# Designing a minibinder for a PIN domain-containing protein

A protein surface that mixes oily and charged groups poses a chemical problem: a binder must cover the nonpolar patches without burying polar atoms that have no partner. Our site, on a PIN domain-containing protein from Candidatus Woesearchaeota, is such a mixture, and it is mostly helical. All structures and outcomes here are computational predictions, untested by experiment.

Target: MFSTERMHMADTNRQIFFIDTNILVYAYNKTDTRKQAVAIKLLERCWQKQAAYALSSQNLAEFFNVSIYKIRESLSIDEAEKIIKDICTFSHWSIFNYDHETVQHAIGLCKSKNTHFWDAVLAATMLETGVLHIYTENVKDFSKFDGITAVNPFE

Starting minibinder, 65 residues: MEVDFDKLTEEQKEVLKELIEMFLKGKDSEDAKKILKKYGFKGFDTPFSIFLLVLDAREYFKSQR

The binder's third helix lies against target Y28, I40 and W47, with charged residues nearby. Each mutant carries one edit to the binder and is compared with the parent, the best design so far.

## F23Y

F23Y makes no appreciable change to predicted binding. In the binder's first helix, either ring rests against target K82, and the added hydroxyl finds no partner on the target. The parent keeps F23.

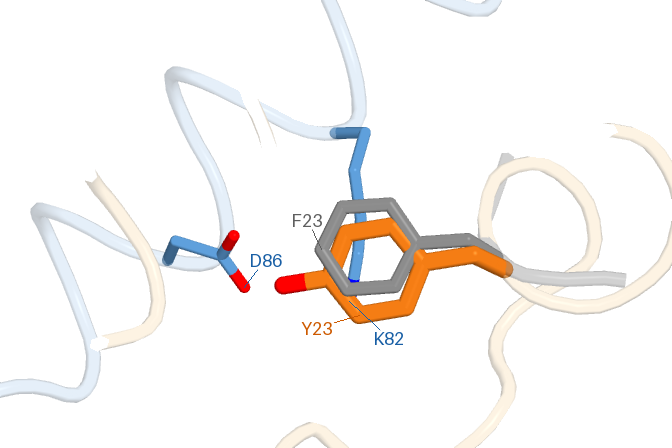
F23Y near target K82 and D86, with the old side chain in gray, the new one in orange and target residues in blue. The close-ups each come from a single predicted structure, whose polar contacts are dashed; the discussion ignores those that don't recur across predictions.

## P47A

Predicted affinity is maintained after P47A. Proline, at the start of the third helix, touches target W47, whereas alanine makes no lasting contact. That contact seems to contribute little, and the parent keeps P47.

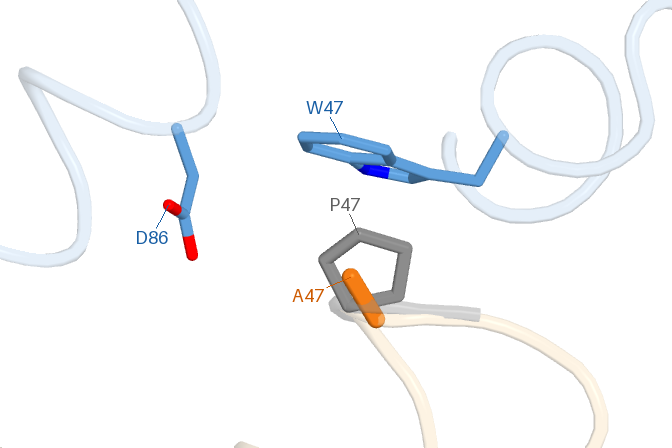
P47A beside target W47 and D86.

## F48L

The predicted outcome of F48L is a gain of affinity. In the third helix, phenylalanine sits among target Y28, I40, L43, E44 and W47. Leucine retains these neighbors except L43, while binder T46 now touches and hydrogen-bonds to target E44. A smaller, more flexible side chain may let this region settle more comfortably. This mutant becomes the parent.

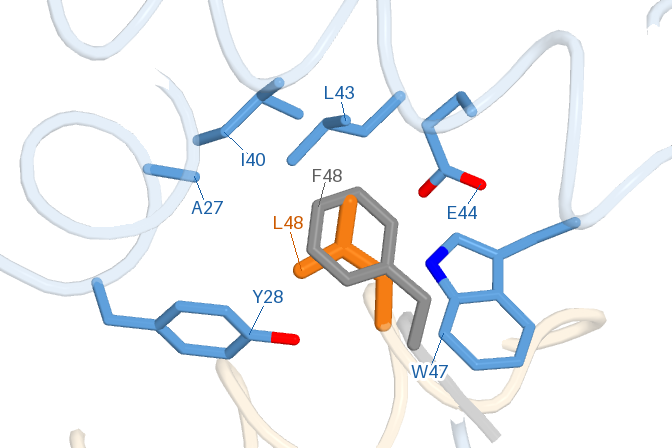
F48L among target Y28, I40, L43, E44 and W47.

## F23Y on the L48 parent

Modelled binding stays level when F23Y is made on the new parent. The ring still meets target K82, and this time the hydroxyl bonds to target D86. An exposed hydrogen bond may only replace one with water, and F23 stays.

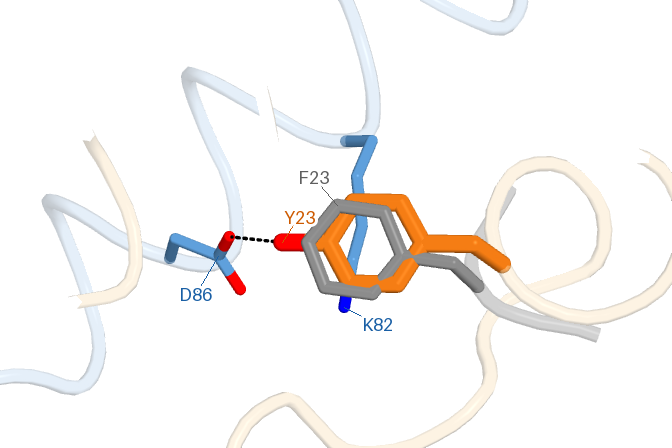
F23Y with target K82 and D86.

## K27R

Under K27R, computed affinity hardly moves. This loop residue hydrogen-bonds to target K82 through its backbone, as arginine does too. With both bond and positive charge preserved, a similar result is reasonable. The edit is not kept.

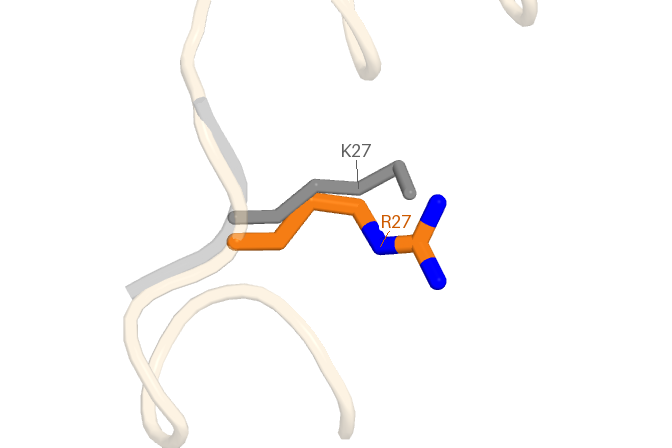
K27R, with no target residue close enough to be drawn.

## S29F

The S29F mutant is predicted to perform on par with the parent. Serine, in the second helix, only grazes target D86, and phenylalanine finds no consistent contact. The extra nonpolar surface apparently goes unused, so S29 remains.

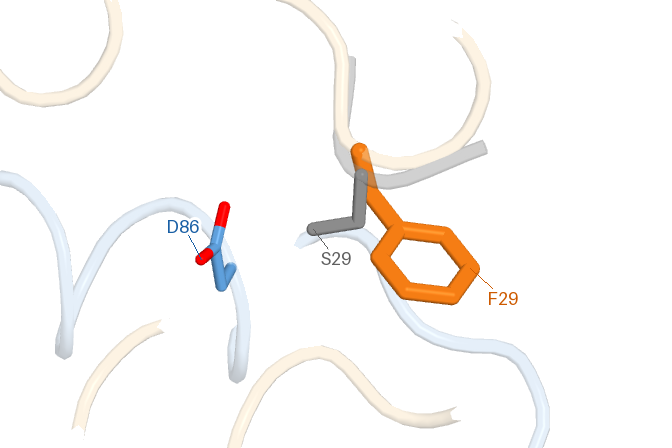
S29F near target D86.

## L48Y

L48Y brings a large decrease in predicted binding. Leucine nestles among target Y28, I40, E44 and W47, but the tyrosine mutant cannot be placed reliably, leaving no contacts to interpret. Since phenylalanine fits here, the added hydroxyl may demand space or a partner that the pocket lacks. The parent keeps L48.

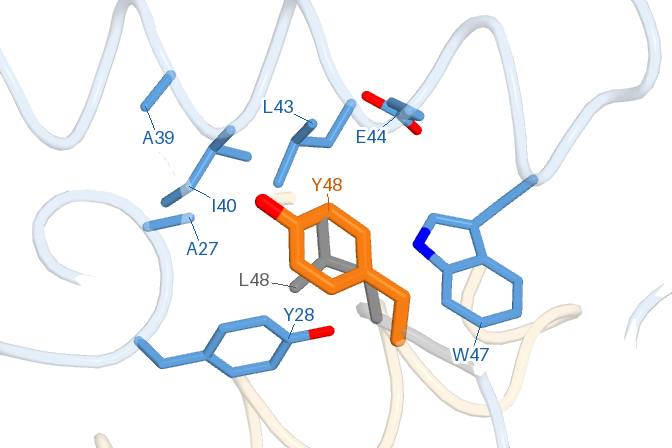
L48Y amid target Y28, I40, E44 and W47.

## P47F

Expected affinity holds steady after P47F. Proline touches only target W47, while phenylalanine also reaches Y28, K82, I83 and D86. Broader contact need not mean a better design, and the contacts do not reveal why it fails to help. P47 stays.

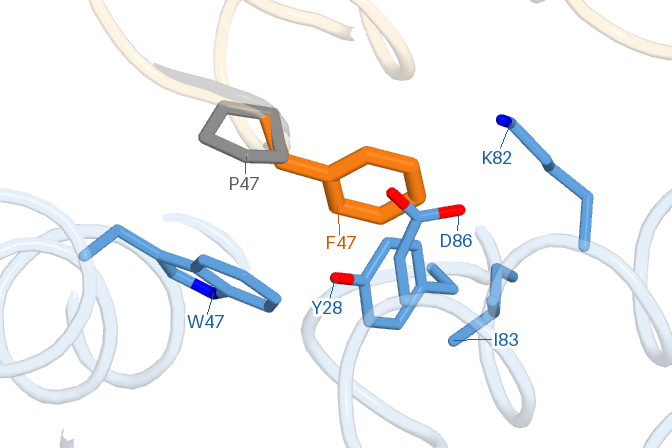
P47F with target Y28, W47, K82, I83 and D86.

## T46V

The prediction for T46V is a large loss of affinity. Threonine, in the loop before the third helix, touches target W47 and E44 and hydrogen-bonds to the latter. Valine keeps only the W47 contact. The two residues are similar in shape, which points to the hydroxyl: it can bond to a carboxylate and might also stabilize the start of the helix. T46 is retained.

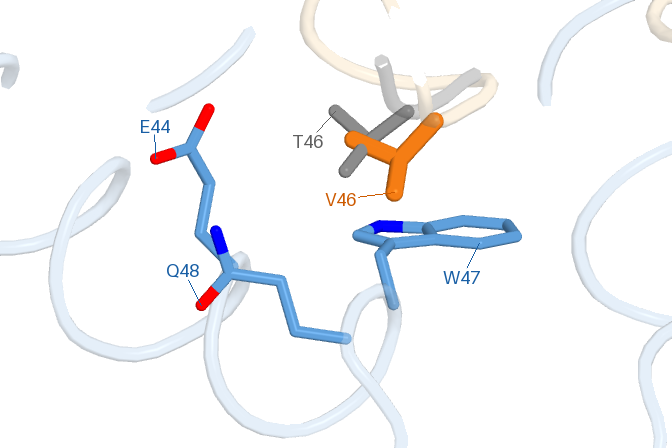
T46V beside target E44, W47 and Q48.

## L52H

Predicted binding drops with L52H. At this third-helix position, histidine preserves leucine's contact with target I40 and adds a hydrogen bond to the backbone of target A27.

Elsewhere, binder S29 bonds to target K82 and D86, and binder F23 reaches target E79. However, binder L24 loses target E79, and binder F51 loses both E79 and K82. The polar ring seems to shift the interface at a cost the new bonds do not repay. L52 stays.

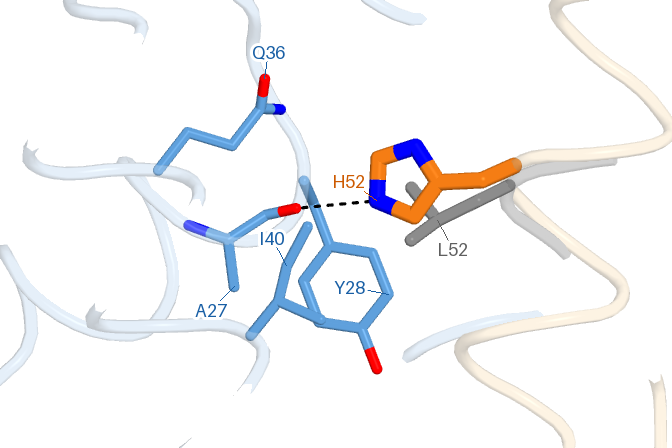
L52H near target A27, Y28, Q36 and I40.

## K27M

Under K27M, computed affinity moves upward. The backbone hydrogen bond to target K82 is present before and after, so contacts do not explain the gain. Removing a positive charge near that lysine may ease repulsion, which would also fit arginine's lack of effect. This mutant becomes the parent.

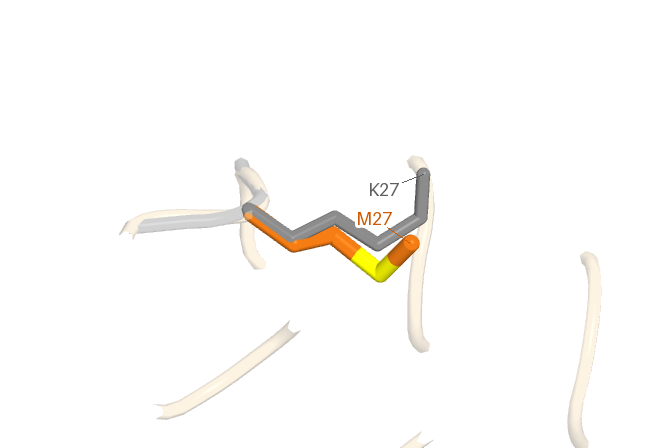
K27M, with no target residue near enough to appear.

## L48K

The L48K mutant is predicted to perform far worse than the parent. Leucine's fit among target Y28, I40, E44 and W47 gives way to an uncertain binding arrangement. Burying a charge in this largely nonpolar pocket is probably costly, even with E44 nearby. L48 remains.

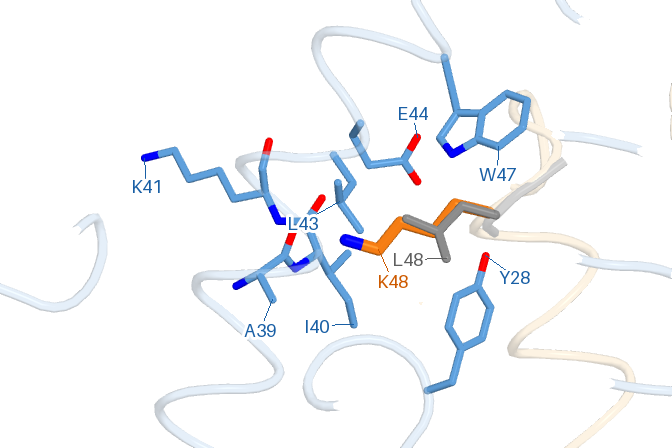
The L48K mutant laid onto the parent's pose, near target Y28, I40, E44 and W47.

## L48H

L48H leaves predicted binding essentially unchanged. Histidine keeps leucine's neighbors and hydrogen-bonds to target Y28, W47 and the backbone of I40. Binder P47 gains contact with target D86, and binder L52 with target Y28.

Against this, binder T46 loses its bond and contact with target E44, binder F51 leaves target K82, and binder E59 approaches the like-charged target E73. Gains and losses plausibly cancel, and the edit is not kept.

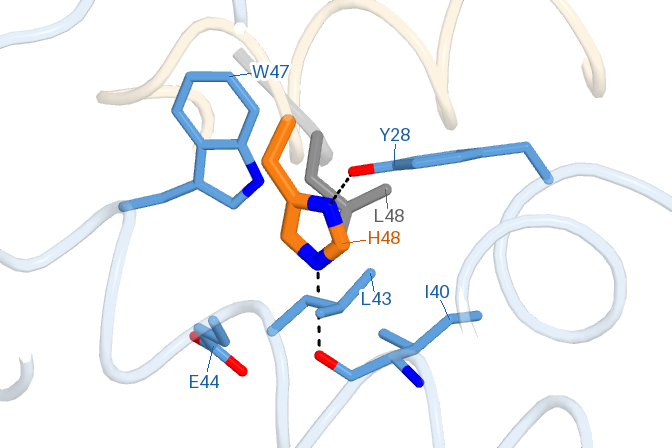
L48H among target Y28, I40, L43, E44 and W47.

## F51H

Modelled affinity increases greatly after F51H. In the third helix, phenylalanine lies against target Y28, E79, K82 and I83. Histidine gives up E79 and K82, keeps Y28 and I83, adds D86, and hydrogen-bonds to both Y28 and D86. Binder L52 and L55 now meet target Y28, and binder L48 reaches target L43.

Histidine's ring nitrogens can donate or accept hydrogen bonds, which likely suits a spot flanked by a hydroxyl and a carboxylate. Its smaller size may also let the helix sit closer. This mutant becomes the parent.

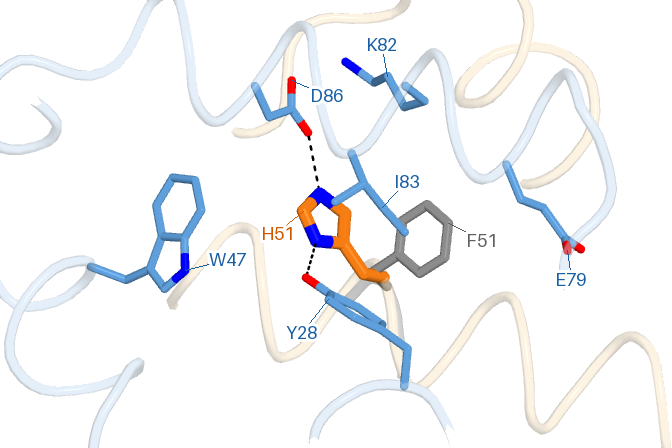
F51H with target Y28, E79, K82, I83 and D86.

## D56M

No change in affinity is predicted for D56M. Aspartate, farther along the third helix, forms a salt bridge with target K30, while methionine makes no stable contact. Water probably screens this ion pair, limiting its value. The parent keeps D56.

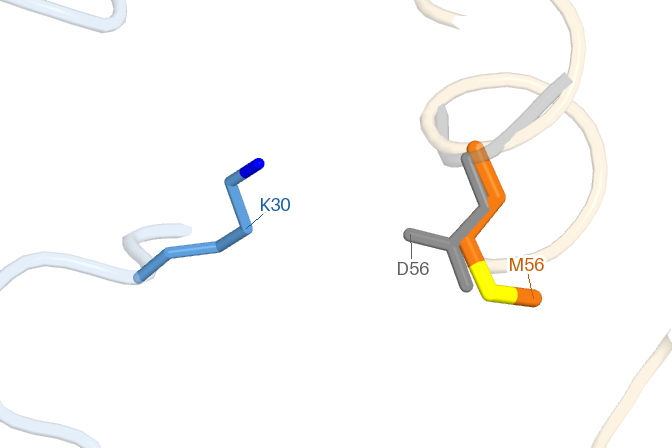
D56M near target K30.

## L48Q

Computed binding stays level with L48Q. Glutamine still touches target I40 and W47 but loses leucine's packing against Y28, L43 and E44. It instead hydrogen-bonds to E44 and the I40 backbone, while binder H51 gains contact with target W47. These bonds may compensate for burying a neutral polar group. L48 stays.

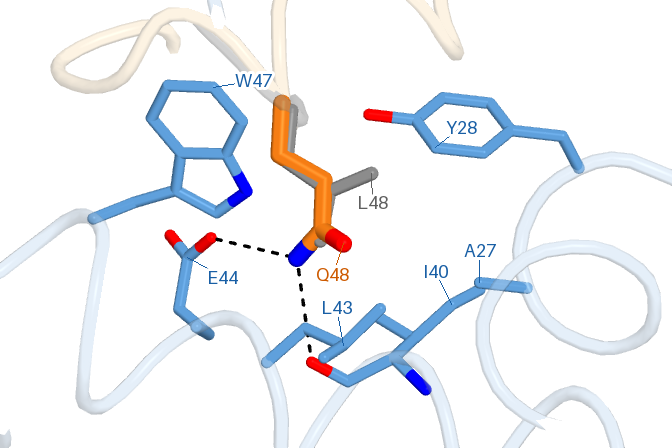
L48Q among target Y28, I40, L43, E44 and W47.

## L48H on the H51 parent

On this parent, L48H sends predicted affinity sharply downward. Histidine touches target Y28, E44 and W47 but loses leucine's contacts with I40 and L43, although binder H51 gains target W47. Only Y28 offers H48 a hydrogen bond, without the earlier bonds to W47 and the I40 backbone.

The same edit was neutral alongside F51, so context matters. With H51 also bonding to target Y28, H48 may be unable to satisfy its polar atoms. The parent keeps L48.

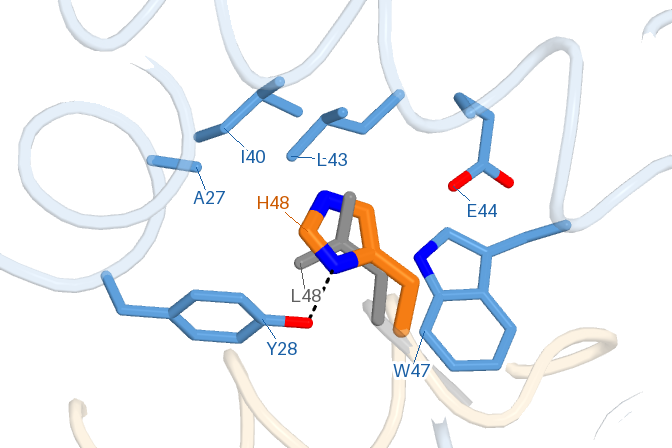
L48H on the H51 parent, near target Y28, I40, L43, E44 and W47.

## The final design

The best design carries F48L, K27M and F51H. It is predicted to bind far better than the starting design, and its interface is modelled with confidence.

Final sequence: MEVDFDKLTEEQKEVLKELIEMFLKGMDSEDAKKILKKYGFKGFDTPLSIHLLVLDAREYFKSQR

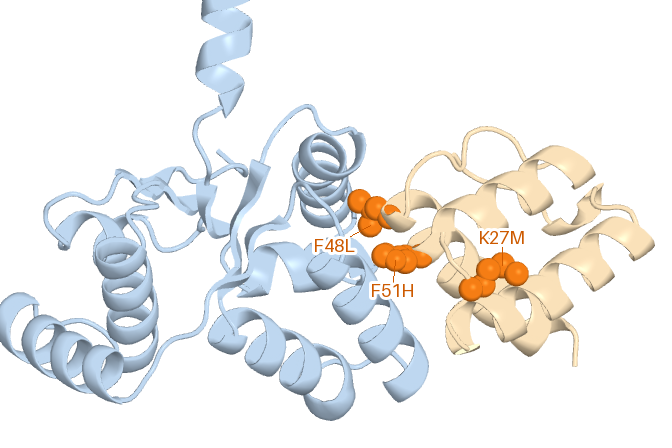
The final complex, with the target in pale blue, the binder in pale orange and the side chains that differ from the start as orange spheres.

## What this target wants

The predictions favor an interface built on the binder's third helix and the loop before it. Position 48 does best with a medium-sized nonpolar side chain, leucine, in the pocket of target Y28, I40, L43, E44 and W47. Position 51 favors histidine, bonding to target Y28 and D86, and position 46 favors threonine's hydroxyl beside target E44. Leucines 52 and 55 complete the packing around target Y28, though 55 was never varied. At position 27, neutral methionine is preferred to a positive charge.

Binder positions 23, 29, 47 and 56 tolerate the substitutions tried, without predicted gain. The predictions argue against tyrosine or lysine at 48, histidine at 48 together with H51, valine at 46 and histidine at 52.